# Shaping a nanobody against a blowfly MD-2-related protein

The target is an MD-2-related lipid-recognition domain-containing protein from Calliphoridae, the blowflies.

Its sequence, possibly one domain of the protein, is: MFSKGQMIGFILMFICPNHIYSRVSFTSVACKNLDPSFCNIERCKLVAVSRDAKYMSLKAILLQPPVTDFELRIQIMKRANGWKPFLYDISVKCNFTKKLNPVTRLLWNTVKIFSNIKHDCPYDQTLETHNLTNAIIEDALSALPVPQGEYGFFTTWKAYNKTRATVNFFGIIL

The starting binder is a nanobody of 113 residues: QVQLQESGGGLVQAGGSLRLSCAASGNTFGLSVMGWYRQAPGKEREFVAAIFNNGRTDYADSVKGRFTISRDNAKNTVYLQMNSLKPEDTAVYYCASLLTDYWGQGTQVTVSS

Predicted starting complex, target first:
């Protein structure tokens, strides 16, 4: 069944990629709409494509456009005895692209790949993910050897000094 | 825990070159994103260059084409090769671990006209 050519091809497949590589398994996503007059969360779900492939599907419609004032709090948490802070607990406001460091620039560039969020304020459109797969996250993590474990991205979305929604993403880094 | 020690600063004439070194120790996560920042008198500390463990680099626009960041993982050392130096490059240069927010003590670079 296996020729020498097939065996050599198989071996080269294992030694050609020299990337350090983490695997990501999405476990859940949870959204709360705290102000239905400001936004409508149309989709907030984890979709299985196959046993090994999932993507996160999020869509929110802005009901009071244009949005010119927002604050997004991002809390990265790692599961231990309860959720414990890991790495970042940061807030991002309009004009955030002027203050990116190399790590936050990597994260911003990743967000632009999987969403229609591609610029600073203002926002006058539907906010939506596109193909937010584990593979996109794994590619971003190739630059950041994050320890194995269970993680949560807890995000709080404020606009005009009011909390309008929370969106929490959960996954495992293997 | 990350420990950083810069060296290689000094006085150089405009158009000249210097190579800064940052001897680093710490865990693999803490050393995975390393960078150089600089601070001129009366100014805020500003980003210069960064290098990720996988070799990816990032540069401030003001130094692109003139500065090159590199790392030697066997020596746990990060380098900043600074060519075509200008008086506005005069600053204290700090080595940093960007994921842990640990900083070295800095090394002075002075570029005379």
């Amino acid at each position: 069944m296996f020729s020498k050519g097939q065996m050599i091809g198989f071996i080269l497949m294992f030694i050609c990629p020299n990337h350090i590589y983490s695997r990501v398994s999405f476990t859940s996503v949870a959204c709360k709409n705290l102000d239905p007059s400001f936004c409508n969360i149309e989709r907030c779900k984890l979709v299985a494509v196959s046993r090994d492939a999932k993507y996160m599907s999020l869509k929110a419609i802005l009901l009071q456009p244009p949005v010119t004032d927002f604050e997004l709090r991002i809390q990265i948490m790692k599961r231990a005895n309860g959720w414990k802070p890991f790495l970042y607990d940061i807030s991002v406001k309009c004009n955030f692209t002027k203050k990116l460091n190399p790590v936050t620039r990597l994260l911003w560039n990743t967000v632009k790949i999987f969403s229609n969020i591609k610029h600073d304020c203002p926002y006058d459109q539907t906010l939506e993910t596109h193909n937010l797969t584990n593979a996109i996250i794994e590619d971003a993590l190739s630059a950041l050897p994050v320890p194995q474990g269970e993680y949560g991205f807890f995000t709080t979305w404020k606009a005009y000094n009011k909390t309008r929604a929370t969106v929490n993403f959960f996954g495992i880094i293997l | 825990q990350v420990q950083l020690q810069e060296s290689g600063g000094g006085l150089v004439q405009a158009g000249g070159s210097l190579r800064l070194s940052c001897a680093a120790s710490g865990n693999t996560f803490g050393l995975s994103v390393m960078g150089w920042y600089r601070q001129a008198p009366g100014k805020e500390r500003e980003f210069v260059a960064a290098i990720f463990n996988n070799g990816r680099t990032d540069y401030a626009d003001s130094v692109k084409g003139r500065f090159t960041i590199s790392r030697d993982n066997a020596k746990n050392t990060v380098y900043l090769q600074m060519n075509s130096l200008k008086p506005e490059d005069t600053a204290v240069y700090y080595c940093a671990s960007l994921l842990t927010d640990y900083w070295g003590q800095g090394t002075q670079v002075t570029v005379s006209s």

The site on the target is largely nonpolar. Loops supply Phe86 to Tyr88, Lys99 to Asn101 and Leu144 to Val146, while Pro102, Val103 and the positively charged Arg105 are helical.

Numbering runs sequentially along each chain, not by an antibody scheme. Every structure and outcome here is a computed prediction, untested by experiment. Each trial alters the best design so far, called the template, and is compared with it.

## 1. p.Phe29Leu

Binder Phe29, in CDR1, rests against target Leu87. Is binding lost with p.Phe29Leu?

Yes, predicted binding declines, and Phe29 stays. The variant cannot be placed reliably, so we can only suspect that leucine offers too little surface to replace the ring.

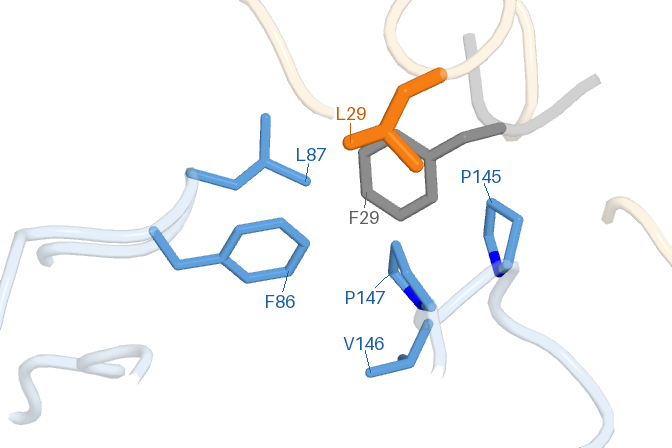
The change p.Phe29Leu, with the old side chain gray, the new one orange, and target Phe86, Leu87 and Pro145 to Pro147 blue. These views use one predicted model apiece and draw its polar contacts as dashes; a bond that most other predictions lack is treated as absent in the text.

## 2. p.Leu99Glu

In CDR3, binder Leu99 also leans on target Leu87. Is binding better after p.Leu99Glu, or not?

It is predicted to be far worse, and Leu99 stays. No dependable pose emerges, plausibly because burying a charge against a hydrocarbon side chain strips away its water without compensation.

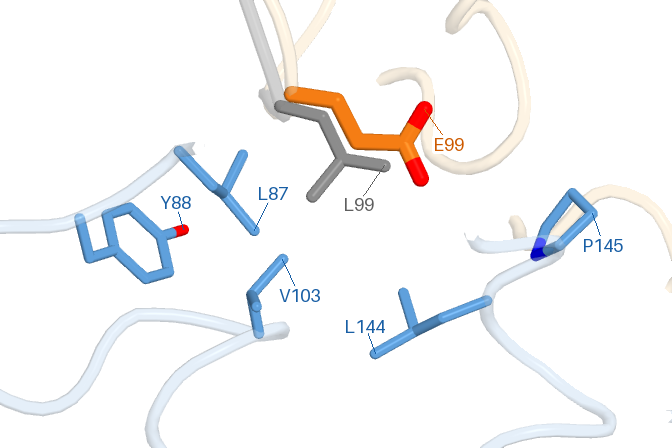
The p.Leu99Glu variant laid onto the template's pose, with target Leu87, Tyr88 and Val103.

## 3. p.Val33Ile

Binder Val33, in CDR1, only grazes target Val103 and Leu144. Could p.Val33Ile boost affinity?

Yes, predicted binding improves, and this becomes the template. Ile33 brushes the same residues plus target Ala143. The pose shifts, and binder Arg56 gains a salt bridge to target Asp139. The extra carbon may help by reseating the binder as much as by filling space.

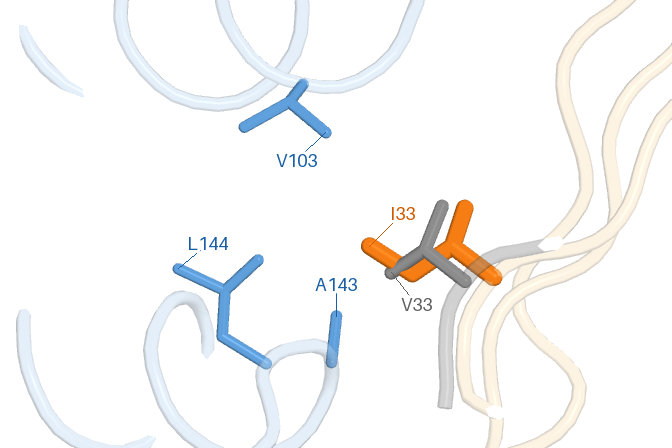
The change p.Val33Ile beside target Val103, Ala143 and Leu144.

## 4. p.Phe29Trp

Binder Phe29 now lies against target Leu87 and Pro145. Is p.Phe29Trp worth making?

Probably not here: binding is predicted to fall steeply, and the template stands. The larger ring may not fit this arrangement, though there is no reliable pose to confirm it.

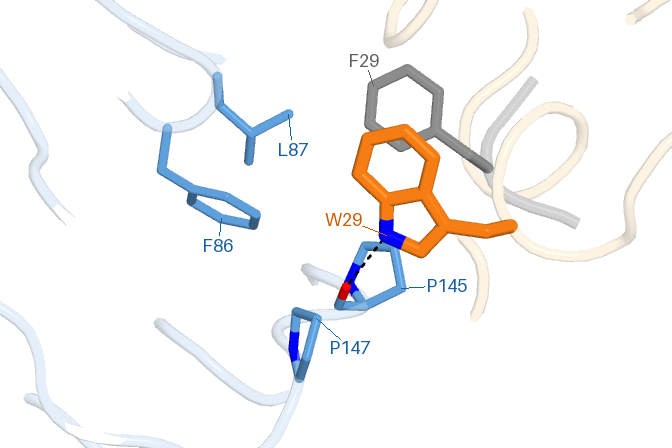
The change p.Phe29Trp near target Phe86, Leu87, Pro145 and Pro147.

## 5. p.Ile33Leu

Binder Ile33 lightly contacts target Val103, Ala143 and Leu144. Does p.Ile33Leu weaken binding?

Yes, greatly, in the prediction, so Ile33 stays. The variant's placement is uncertain. Because these residues are isomers, shape is the likely cause: isoleucine and valine branch next to the backbone, and leucine one carbon farther out.

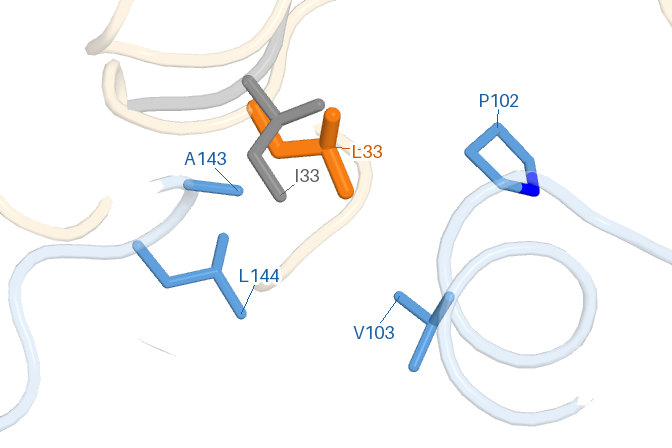
The change p.Ile33Leu with target Pro102, Val103, Ala143 and Leu144.

## 6. p.Leu98Phe

Binder Leu98, in CDR3, sits on target Pro102. Is binding lost with p.Leu98Phe?

No, a large gain is predicted, and Phe98 joins the template. It covers target Asn101 as well as Pro102. As the pose shifts, binder Phe29 picks up target Phe86, Val146 and Pro147, while binder Asn54 loses its hydrogen bonds and packing with target Ser142. Aromatic rings stack well on proline, which, with the broader CDR1 contact, may explain the gain.

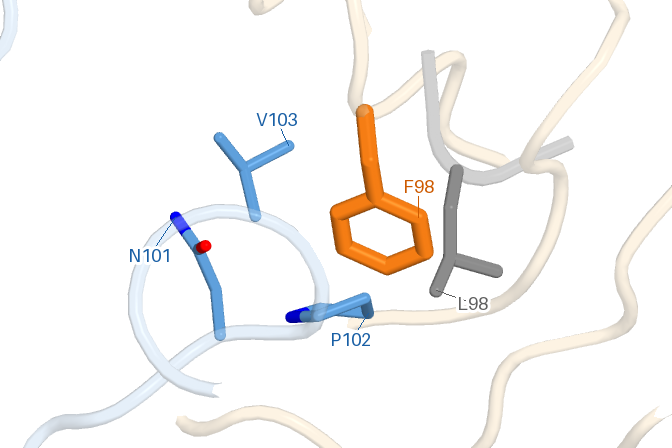
The change p.Leu98Phe beside target Asn101, Pro102 and Val103.

## 7. p.Phe29Trp, p.Ser32Met and p.Asp58Glu

Binder Phe29 touches target Phe86, Leu87 and Pro145 to Pro147. Its CDR1 neighbour Ser32 meets target Pro145, and Asp58, in CDR2, lies against target Arg105 in a salt bridge. Is binding better after p.Phe29Trp, p.Ser32Met and p.Asp58Glu together, or not?

Better, the prediction says, and all three enter the template. Trp29 retains only target Phe86, Met32 rests on Pro145, and Glu58 keeps the salt bridge while reaching Pro102. Binder Phe52 loses target Ala143. Longer side chains at 32 and 58 may improve packing, but no single change can take the credit. Tryptophan fares badly alone in trial 4, so either its surroundings now suit it or its companions outweigh its cost.

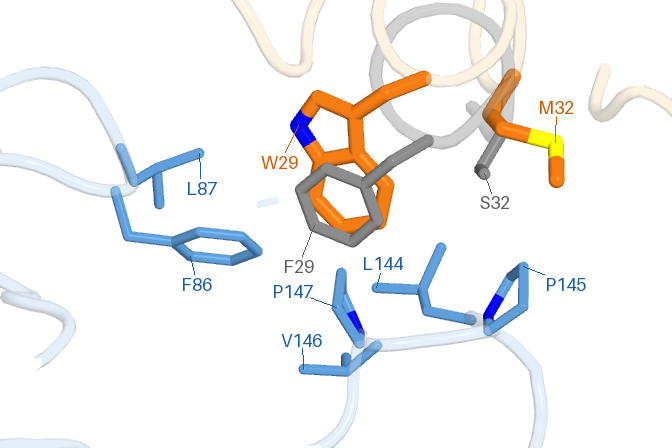
The changes p.Phe29Trp and p.Ser32Met with target Phe86, Leu87 and Leu144 to Pro147.

## 8. p.Ile33Phe, p.Phe52Trp and p.Asp101Glu

Binder Ile33 now presses on target Pro102 and Leu144. Binder Phe52, in CDR2, skims Pro102, and binder Asp101, in CDR3, meets target Tyr88. Could p.Ile33Phe, p.Phe52Trp and p.Asp101Glu boost affinity?

No, predicted binding drops sharply, and none is kept. Enlarging two side chains near target Pro102 may crowd it, but without a trustworthy pose the cause remains open.

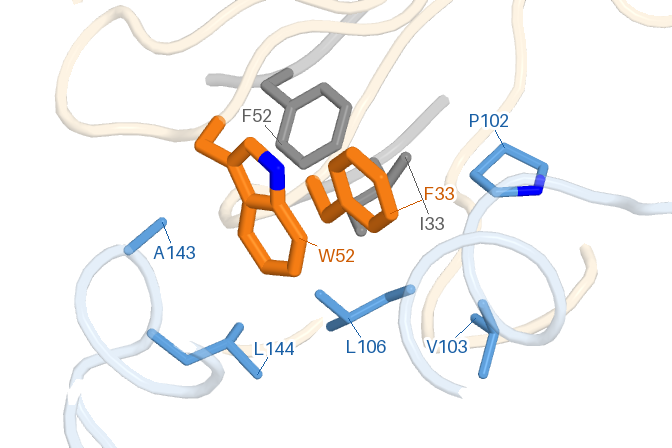
The changes p.Phe52Trp and p.Ile33Phe near target Pro102, Val103, Leu106 and Leu144.

## 9. p.Glu58Phe, p.Phe98Leu and p.Thr100Ile

Binder Glu58 engages target Pro102 and Arg105, binder Phe98 covers Asn101 and Pro102, and Thr100, in CDR3, just reaches target Tyr88. Are p.Glu58Phe, p.Phe98Leu and p.Thr100Ile worth making?

Probably not; a large loss is predicted, and the template holds. No convincing pose results. The set removes the charge that pairs with Arg105 and reverses the gain of trial 6, and either could contribute.

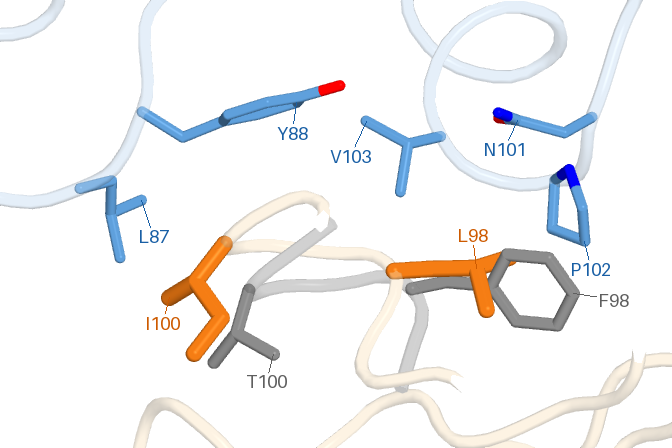
The changes p.Phe98Leu and p.Thr100Ile with target Leu87, Tyr88, Asn101 and Pro102.

## 10. p.Phe52Leu, p.Phe98Leu and p.Leu99Phe

Binder Phe52 grazes target Pro102, binder Phe98 lies over Asn101 and Pro102, and binder Leu99 meets target Leu87. Do p.Phe52Leu, p.Phe98Leu and p.Leu99Phe weaken binding?

Yes, modelled binding is far weaker, and all are dropped. The pose is unresolved, but a ring at 99 apparently cannot make up for those removed at 52 and 98.

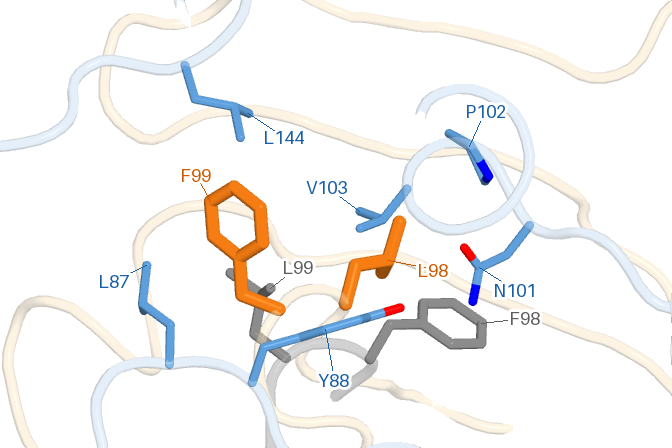
The changes p.Leu99Phe and p.Phe98Leu near target Leu87, Tyr88, Asn101 and Pro102.

## 11. p.Ile33Leu, p.Thr100Asn and p.Asp101Tyr

Binder Ile33 contacts target Pro102 and Leu144, while binder Thr100 skims target Tyr88 and binder Asp101 rests on it. Is binding lost with p.Ile33Leu, p.Thr100Asn and p.Asp101Tyr?

Yes, predicted binding declines steeply, leaving the template unchanged. The variant has no reliable placement. Leucine at 33 is costly alone in trial 5, so we learn little about the other two changes.

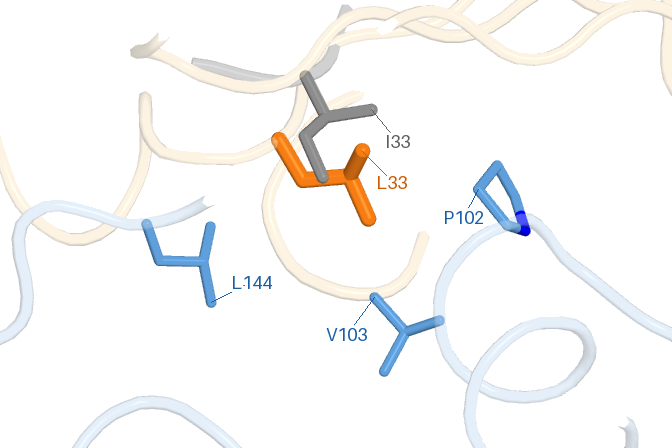
The change p.Ile33Leu beside target Pro102, Val103 and Leu144.

## 12. p.Thr100Ile

Binder Thr100 makes only glancing contact with target Tyr88. Is binding better after p.Thr100Ile alone, or not?

It is computed to be far worse, and Thr100 stays. Ile100 faintly touches target Leu87 and Tyr88, which does not explain so large a loss. Perhaps threonine's hydroxyl or smaller size helps CDR3 hold its shape.

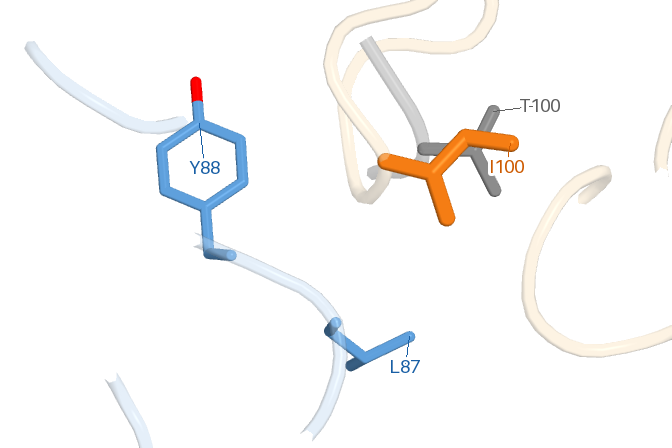
The change p.Thr100Ile with target Leu87 and Tyr88.

## 13. p.Trp29Tyr

Binder Trp29 leans on target Phe86. Could p.Trp29Tyr boost affinity?

No, it is expected to reduce binding, so Trp29 remains. Tyr29 keeps target Phe86 and adds Pro147, and binder Phe52 regains target Ala143. These contacts do not account for the decline: touching more residues need not mean fitting better.

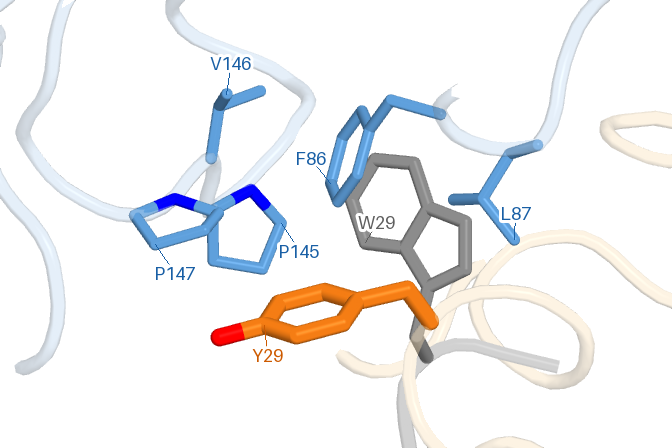
The change p.Trp29Tyr near target Phe86, Leu87 and Pro145 to Pro147.

## 14. p.Asp101Ile

Binder Asp101 sits against target Tyr88. Is p.Asp101Ile worth making?

Probably not; binding is predicted to fall a long way, and Asp101 stays. Ile101 contacts target Pro85, Phe86 and Leu87 instead of Tyr88. A nonpolar side chain may draw CDR3 into a less favorable alignment along this target loop.

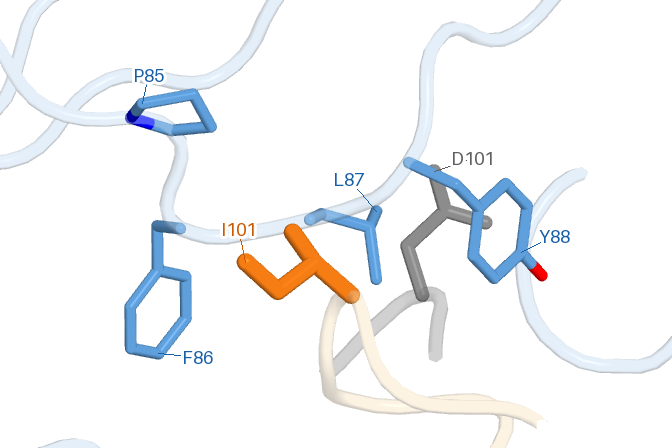
The change p.Asp101Ile, with the old binder laid onto the new pose beside target Pro85 to Tyr88.

## 15. p.Glu58Ile

Binder Glu58 lies on target Pro102 and pairs with Arg105. Does p.Glu58Ile weaken binding?

Yes, predicted binding is much weaker, and Glu58 stays. The binder adopts a different pose, with Ile58 against target Leu106. Isoleucine cannot form the salt bridge, which probably helps orient the binder.

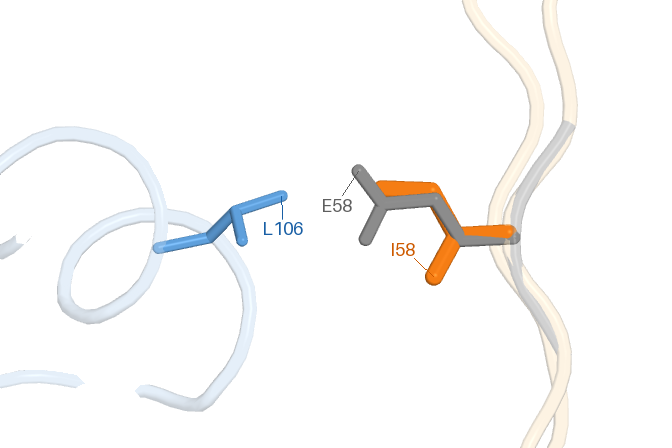
The change p.Glu58Ile, with the old binder laid onto the new pose beside target Leu106.

## The resulting design

The best design comes from trial 7 and carries p.Phe29Trp, p.Ser32Met, p.Val33Ile, p.Asp58Glu and p.Leu98Phe. It is predicted to bind far better than the starting nanobody, with moderate confidence in the modelled interface.

Its sequence is: QVQLQESGGGLVQAGGSLRLSCAASGNTWGLMIMGWYRQAPGKEREFVAAIFNNGRTEYADSVKGRFTISRDNAKNTVYLQMNSLKPEDTAVYYCASFLTDYWGQGTQVTVSS

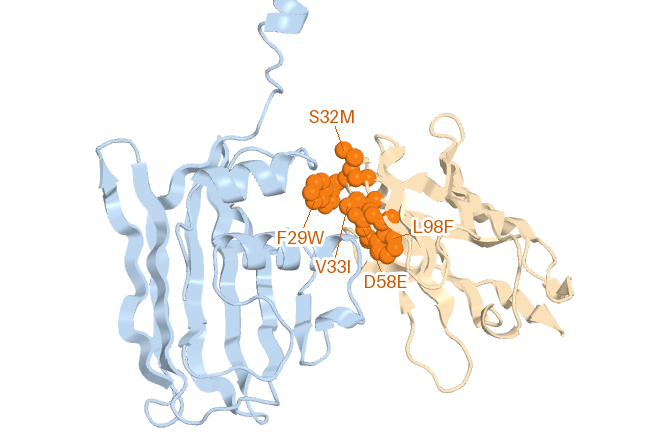
The final complex, with the target pale blue, the binder pale orange and the side chains that differ from the start as orange spheres.

## What does this target want from a binder?

The predictions favor close nonpolar packing around target Pro102. Binder Phe98 and Ile33 have the clearest support, each helping as a single change, and binder Phe47 and Ala50 complete the patch. On the neighbouring loops, binder Leu99 meets target Leu87, and Met32, never tested alone, meets Pro145. Position 29 seems to prefer an aromatic ring near target Phe86, though which ring may depend on the rest of the design.

They also favor keeping polar residues around that core: an acid at binder 58 for target Arg105, and binder Thr100 and Asp101 beside target Tyr88. In the framework, Tyr37 hydrogen-bonds to target Asn101 and Glu44 pairs with target Lys99, although no trial probes either.

The predictions argue against leucine at binder 29, 33 or 98, glutamate at 99, and isoleucine at 58, 100 or 101. Even on this largely nonpolar site, added hydrophobicity appears to help only where its shape and position suit the target.